Student: The target is FMN reductase (NADPH) from Bacillota.

Target sequence: MNNTTDLLLSRASCRKFSDTPITNEDMNAIIQCAKQAPSAGNMQMYTILNITDKELKERLSVTCDNQPFIKDASHILIFCNDMSKWDRAFTLFGAKQEGDKSIDEADFILSMQDAIIAAQNAVIAAQSMGIGTCYIGDIMENLEIHQELLHLPKYVFPCCMLVLGYFPDAPIIPPHNRYTNKYIVCENTYKELTDEEIGEMFSIGTHEETVSWMKRFYDRKINSDFFKEMGRSLNKAISEWKK

Starting binder sequence: GKKKEYLLIIFVRPLKKSDKSKKEYLEELAEIVKEAAEKFGFDVDYEIGPNSIRVRVEVEDDEELKKFLEELAKEFKEYAKKNGVQVWVFVLKE

Modelled complex:
């Protein structure tokens, strides 16, 4: 084990921040680390919005499910998967021909992978400098509101949002539980877990406690209006890309 | 019962210019850990690296760990304020 693996194994989300703003030097270092992430064909199919405007941060805290800690963060980075620059370049330099394949789901997903990989580099870099981060999945909801608020053109989608701030007074970050390899890692090919293995994986105390927790979790995470709205927003975004 | 093993990873970052190196800060923080461990009767095994301290702690149960971490948090908060540094700690179960 070394300092890098220790950093990766200790990664944790932070929703409470110091009032001290992140310095420009630190933010630049985080952004440079994000840009050094691998991308498909070295295309860097993303654009990073560095949000410093106080009013915009406040509006994002409202549009992202009324979460006040978002506006309290020193900085917000929004990683947008972005085919707009490459698409324009392919036209400008005459590479596109009539009848060629249009931008579709493959471009949307592959560019999203580029954006998320860059964001995770930013997270690790930030944590190494005493800067806490939290992903905000709600950025993918309320598509039309976020498109207008962020002035997003066609082929640009805000797939990943990070809030960033220095850790508060000397925090001690507790252990994180992860599912054991038995349930998450397969050798060579996919192996379906048995019902018994599923029961073991998700048990939290007594059977009755597990049943109660599972219903509340399902209703909050999957069977919720927020998750339905995210589905609508993604379908709409992909549909707009394909036109 | 069987003792539980944890790994603490302690980081420091100076917030202002200082005559102390990062290594010197880490050495002082390691001494704080050692003194706290003595108060709780724990043996600790630690290693000071260029950017962090790794501390292996064996405790009887999670309540002992919690009390130890509370003592460390108090000491690190005072150290951070006195020295103008940022300190943070990650806890991993071995």
């Amino acid at each position: 084990m070394n300092n890098t693996t220790d950093l990766l194994l200790s990664r944790a989300s932070c929703r409470k921040f110091s009032d001290t703003p992140i310095t420009n030097e630190d933010m630049n270092a985080i952004i440079q680390c994000a840009k050094q992430a691998p991308s498909a064909g070295n295309m860097q199919m993303y654009t990073i919005l560095n949000i410093t405007d106080k009013e915009l941060k406040e509006r994002l805290s409202v549009t992202c499910d009324n979460q006040p800690f978002i506006k309290d963060a020193s900085h917000i980075l929004i990683f947008c998967n972005d085919m707009s620059k490459w698409d324009r370049a392919f036209t400008l330099f005459g590479a596109k021909q009539e009848g060629d394949k249009s931008i579709d789901e493959a471009d949307f997903i592959l560019s999203m992978q580029d954006a998320i990989i860059a964001a995770q580099n930013a997270v690790i870099a930030a944590q190494s400098m005493g800067i806490g981060t939290c992903y905000i999945g709600d950025i993918m909801e309320n598509l039309e509101i976020h498109q207008e608020l962020l002035h997003l053109p066609k082929y640009v989608f805000p797939c990943c949002m990070l809030v960033l701030g220095y850790f508060p007074d000397a925090p001690i970050i507790p252990p994180h539980n992860r599912y054991t390899n038995k349930y998450i890692v397969c050798e060579n090919t996919y192996k379906e877990l048995t019902d018994e293995e599923i029961g073991e994986m998700f048990s939290i105390g007594t059977h009755e406690e597990t049943v109660s927790w599972m219903k509340r979790f399902y209703d909050r995470k999957i069977n919720s209006d927020f998750f339905k709205e995210m589905g609508r927003s993604l379908n709409k975004a992909i549909s707009e890309w394909k036109k | 019962g069987k003792k539980k093993e944890y790994l603490l990873i302690i980081f420091v970052r100076p917030l202002k210019k200082s005559d102390k190196s990062k290594k010197e800060y880490l050495e002082e923080l390691a001494e704080i850990v050692k003194e706290a461990a003595e108060k709780f009767g724990f043996d600790v095994d630690y290693e000071i690296g260029p950017n962090s301290i790794r501390v292996r702690v064996e405790v009887e149960d999670d309540e002992e760990l919690k009390k130890f971490l509370e003592e460390l948090a108090k000491e690190f908060k005072e150290y951070a304020k006195k020295n103008g540094v940022q300190v943070w700690v990650f806890v991993l179960k071995e």

Tutor: Every structure and every effect on binding discussed here is predicted by computation, not measured.

Student: What does R13→P do in the binder's first strand?

Tutor: Predicted binding is reduced. Neither design has a reliable placement on the target, so contacts cannot explain why. Proline removes a positive charge and a backbone NH, and may distort the strand. The starting design remains the template, the running best on which each variant is built.

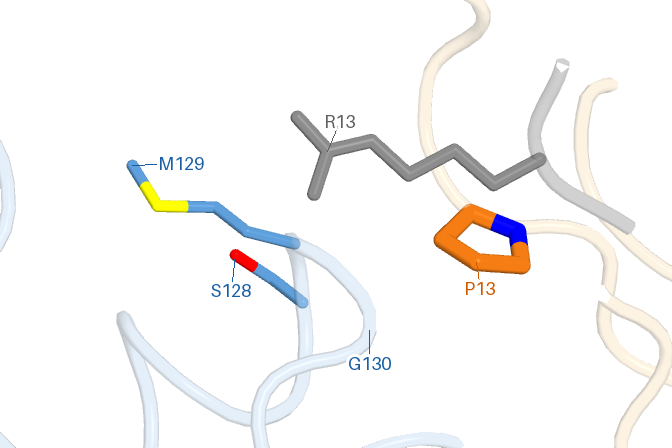
R13→P near target S128, M129 and G130, with the old binder laid onto the new pose, the old side chain gray, the new one orange and target residues blue. In every panel, a dashed line is a polar contact in that particular model; only those that persist from model to model count as bonds in the text.

Student: What about R54→L/K77→R, in the third strand and second helix?

Tutor: This variant ranks worse, and its position on the target is uncertain. Leucine replaces a charge with a hydrocarbon, while arginine keeps lysine's charge. The first substitution is chemically more drastic, but either could be responsible.

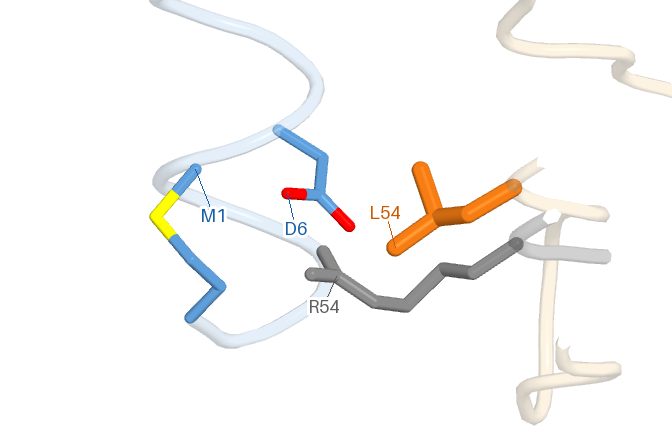
R54→L with target M1 and D6.

Student: And F90→S/L92→S, both in the fourth strand?

Tutor: Predicted binding is essentially unchanged, so the template stays. Large hydrophobic side chains give way to small polar ones, but without a dependable pose before or after, there may be little organized packing to lose.

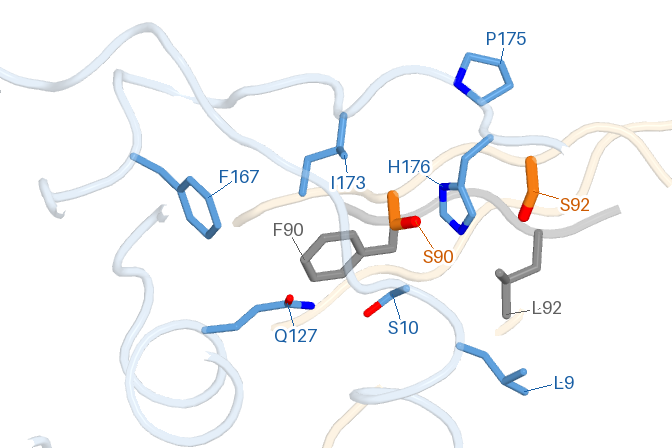
F90→S/L92→S with target residues including L9, S10, Q127 and I173.

Student: How does R13→P/L69→H fare?

Tutor: The predicted effect is negative, with no trustworthy contacts to interpret. Histidine puts a polar ring in place of a leucine in the second helix. Because R13→P also ranks worse alone, the proline may be enough to account for this result.

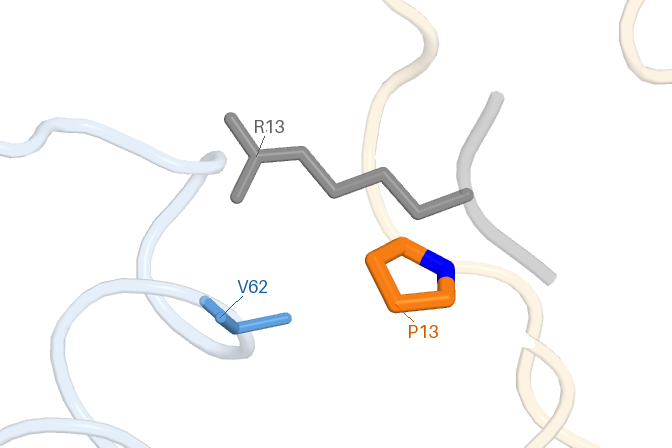
R13→P near target V62, with the old binder superimposed on the new pose.

Student: What happens with L69→F?

Tutor: It ranks about the same and is not kept. The template's placement is unresolved, whereas here the binder's F69 just grazes target I172. Both side chains are hydrophobic, but such a glancing contact probably adds little.

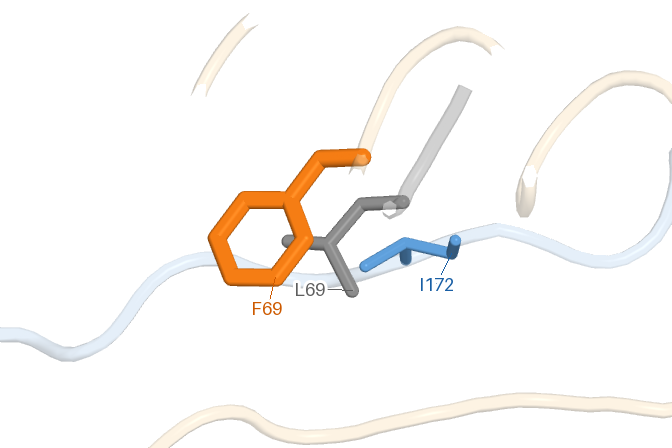
L69→F beside target I172.

Student: And F90→M, back in the fourth strand?

Tutor: It is predicted to be tolerated, without a gain, so the template keeps phenylalanine. The old ring's contacts are uncertain, but M90 rests against target S10, Q127, F167 and I173. A flexible, nonpolar side chain plausibly suits this partly hydrophobic patch, although those contacts do not lift the ranking.

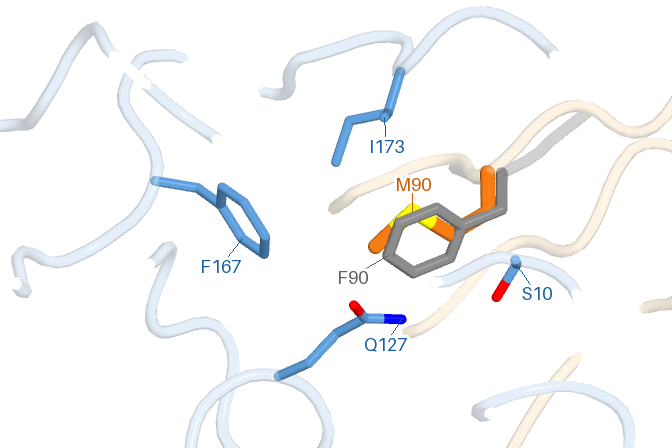
F90→M among target S10, Q127, F167 and I173.

Student: What does V91→F do next door?

Tutor: Predicted affinity stays about level. Valine and phenylalanine are both hydrophobic and both suit strands, and the extra bulk leaves the binder's placement unsettled.

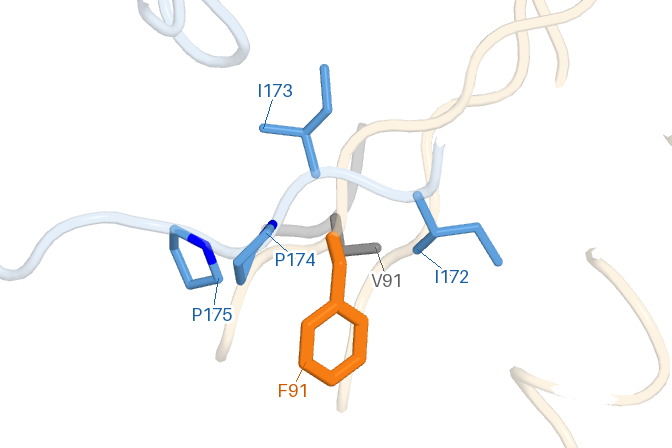
V91→F with target I172, I173, P174 and P175.

Student: How about K77→V in the second helix?

Tutor: The predicted effect is roughly neutral. A long, charged side chain becomes a short, branched one that is usually less comfortable in a helix. Neither pose is reliable enough to show why that matters so little.

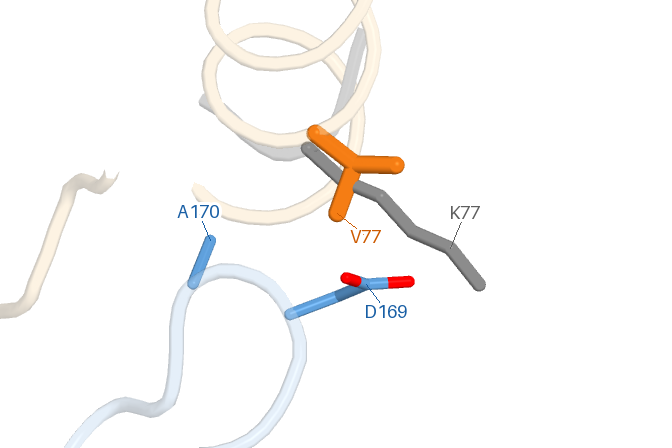
K77→V near target D169 and A170.

Student: What comes of I9→Q/W88→F, in the first and fourth strands?

Tutor: Predicted affinity falls. Glutamine makes a hydrophobic position polar, and phenylalanine lacks tryptophan's broader ring and hydrogen-bonding NH. Either loss could matter, but the substitutions come together and the interface remains undefined.

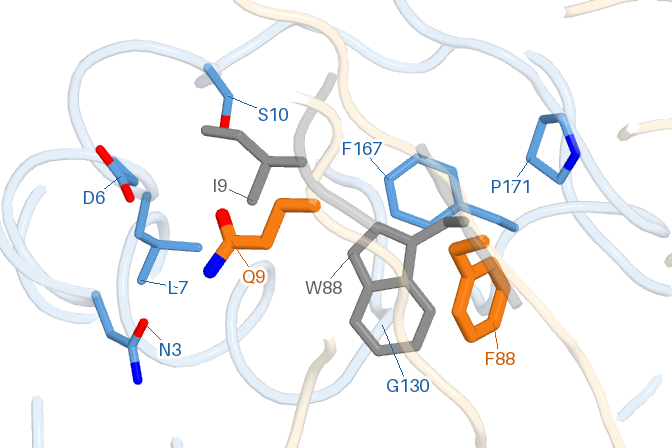
I9→Q/W88→F with target residues including D6, G130, F167 and P171.

Student: And Y6→E/Q86→E, in those same strands?

Tutor: The pair is predicted to be damaging. Both substitutions add negative charge, and one removes an aromatic ring. Electrostatic repulsion or a less stable sheet could contribute, though there are no reliable contacts to support either idea.

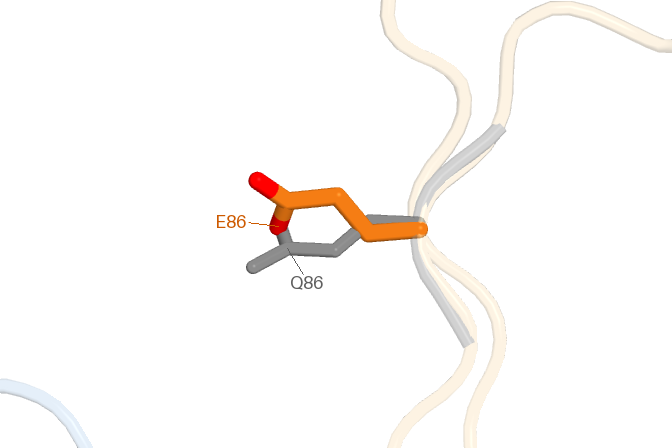
Q86→E, with the old binder laid onto the new pose and no target residue close enough to be drawn.

Student: What about R13→K/Q86→Y?

Tutor: It ranks worse, again without a clear placement. Lysine preserves the charge but lacks arginine's flat, hydrogen-bonding guanidinium group, while tyrosine adds bulk to the fourth strand. Their effects cannot be separated.

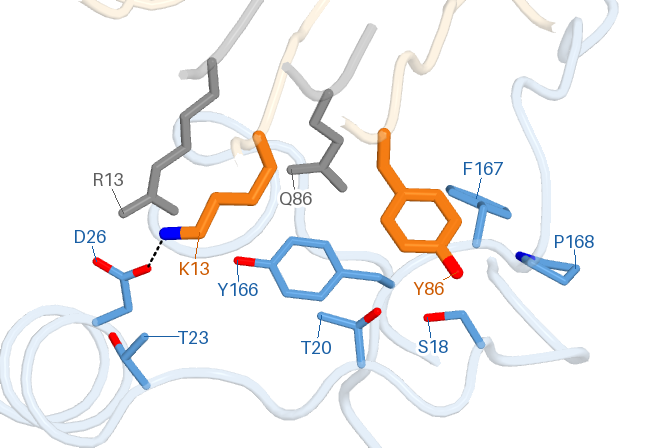
R13→K/Q86→Y with target residues including T20, D26, Y166 and F167.

Student: Does L92→F change anything?

Tutor: Predicted binding is about the same. This fourth-strand position stays hydrophobic and becomes aromatic, but neither side chain can be assigned partners on the target with confidence.

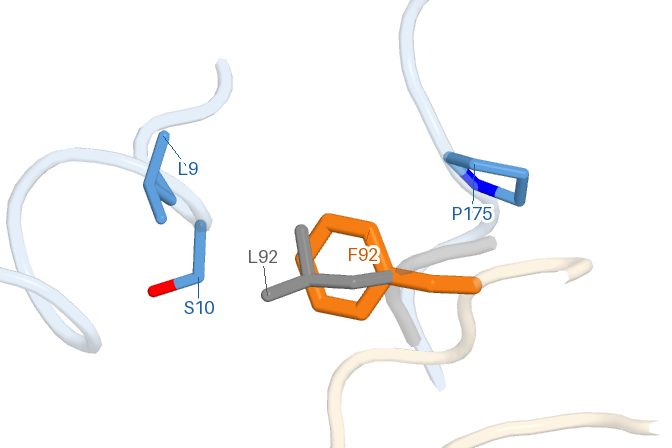
L92→F with target L9, S10 and P175.

Student: How does R54→H compare with the template?

Tutor: Predicted binding is reduced. Histidine is shorter than arginine and mostly uncharged. The earlier variant containing R54→L also ranks worse, which suggests that reach or positive charge matters here, although the uncertain poses cannot confirm it.

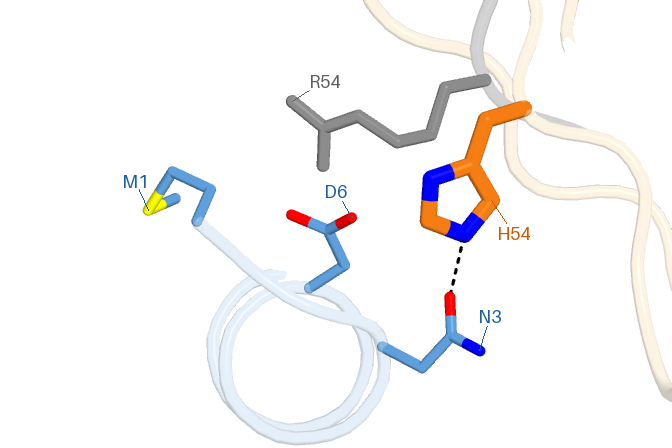
R54→H with target M1, N3 and D6.

Student: And L92→N?

Tutor: Asparagine is predicted to be tolerated, with no advantage. It is polar and close to leucine in size, and the pose stays doubtful. The template, still the starting design, seems largely indifferent to the chemistry at this position.

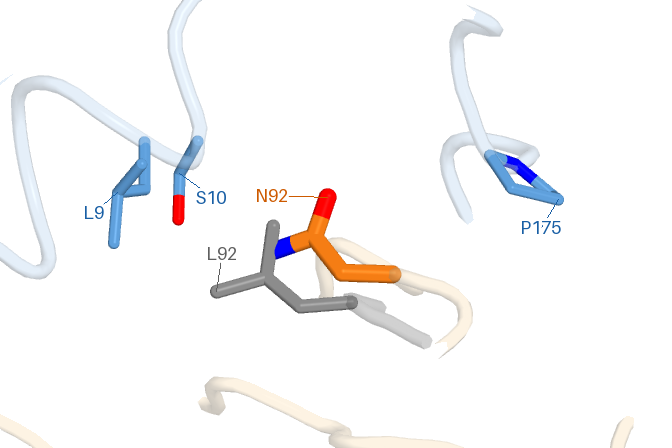
L92→N with target L9, S10 and P175.

Student: What happens with K39→R/V89→A, in the first helix and fourth strand?

Tutor: Predicted binding is greatly improved, and this variant becomes the template. Where the starting design has no dependable placement, the binder's A89 now forms backbone-to-backbone hydrogen bonds with target P171 and I173 and lies against I172. The fourth strand thus pairs with a target loop, much as neighboring strands do in a sheet.

Such pairing needs a close approach, which alanine's small methyl group may allow more readily than branched valine. The binder's R39 makes no persistent contact with the target, so V89→A is the likelier cause, but no variant isolates it.

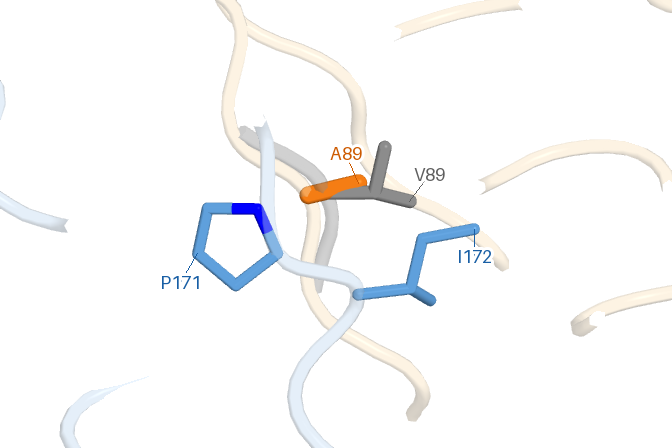
V89→A beside target P171 and I172.

Student: On that template, what does A73→H do in the second helix?

Tutor: Predicted affinity rises, and the substitution is carried forward. Alanine only leans on target I172. Histidine keeps that contact and also hydrogen-bonds to the backbone of target D169. Loops often leave backbone groups available, so a ring that can both pack and hydrogen-bond probably helps the helix hold the same loop that the fourth strand pairs with.

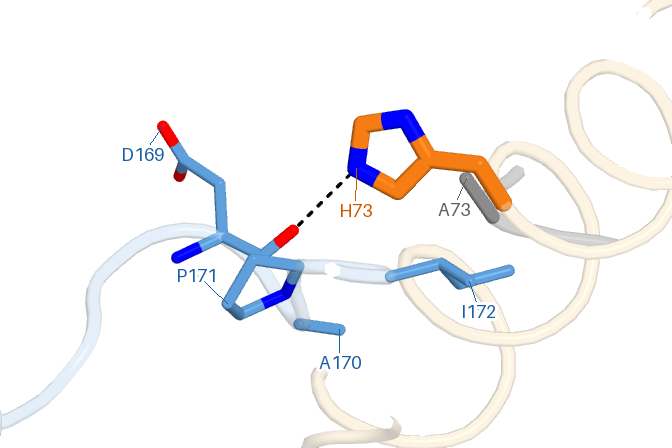
A73→H with target D169, A170, P171 and I172.

Student: And Q86→L, in the fourth strand?

Tutor: It is predicted to be advantageous and joins the template. Glutamine touches target G130 and hydrogen-bonds to its backbone. Leucine gives up that bond, stays against G130 and gains contact with target Y166. Elsewhere, the binder's L69 loses contact with target I172.

Nonpolar packing against the tyrosine ring apparently outweighs these losses. A surface hydrogen bond can be worth little, because water competes for both partners.

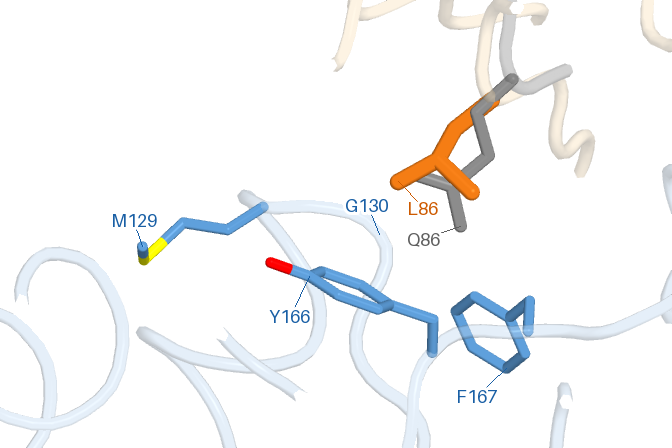
Q86→L with target M129, G130, Y166 and F167.

Student: Which design is best overall?

Tutor: The one carrying K39→R/A73→H/Q86→L/V89→A. It ranks far better than the start, and its interface is predicted with confidence.

Final binder sequence: GKKKEYLLIIFVRPLKKSDKSKKEYLEELAEIVKEAAERFGFDVDYEIGPNSIRVRVEVEDDEELKKFLEELHKEFKEYAKKNGVLVWAFVLKE

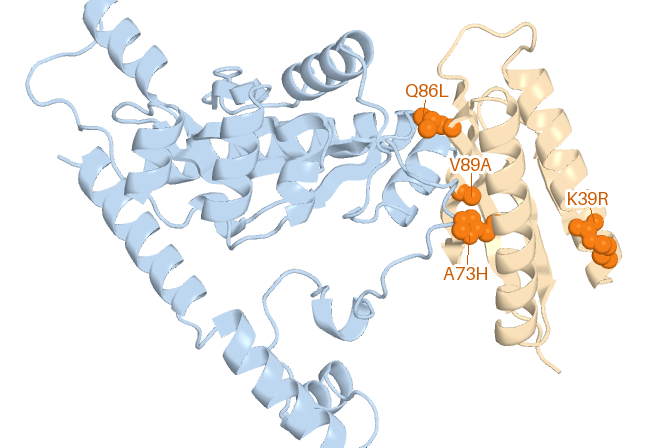
The whole final complex, with the target pale blue, the binder pale orange and side chains that differ from the start as orange spheres.

Student: So what does this target want from a binder?

Tutor: The predictions favor a strand that pairs with the target loop around P171 to I173, through the backbones of binder A89 and V91. A small side chain at 89 appears to suit that approach. Target I172 is covered by binder A89, H73 and F76, and in the final model the polar ring of H73 also hydrogen-bonds to the backbones of target D169 and A170.

Alongside this pairing, they favor hydrophobic side chains. Binder L86 and L15 meet target Y166. Binder W88 spreads across target M129, G130, F167 and P171 and hydrogen-bonds to the backbone of Q127. Binder F90 sits against target S10, Q127 and I173, and binder L92 against target L9 and S10. The tolerance seen at binder positions 90 to 92 comes from the poorly placed starting design and may not carry over.

Long, positive side chains appear to suit the target's acidic helix residues. Binder R13 forms a salt bridge with target D26 and hydrogen-bonds to the backbone of M129, while binder R54 forms a salt bridge with target D6. This may explain why every variant replacing either arginine ranks worse, although those variants lack reliable poses.

The predictions therefore argue against proline at binder position 13 and histidine at 54. More tentatively, since the evidence comes from paired substitutions, they discourage a branched side chain at 89, a smaller ring at 88, a polar residue at 9, and glutamate or tyrosine at 86.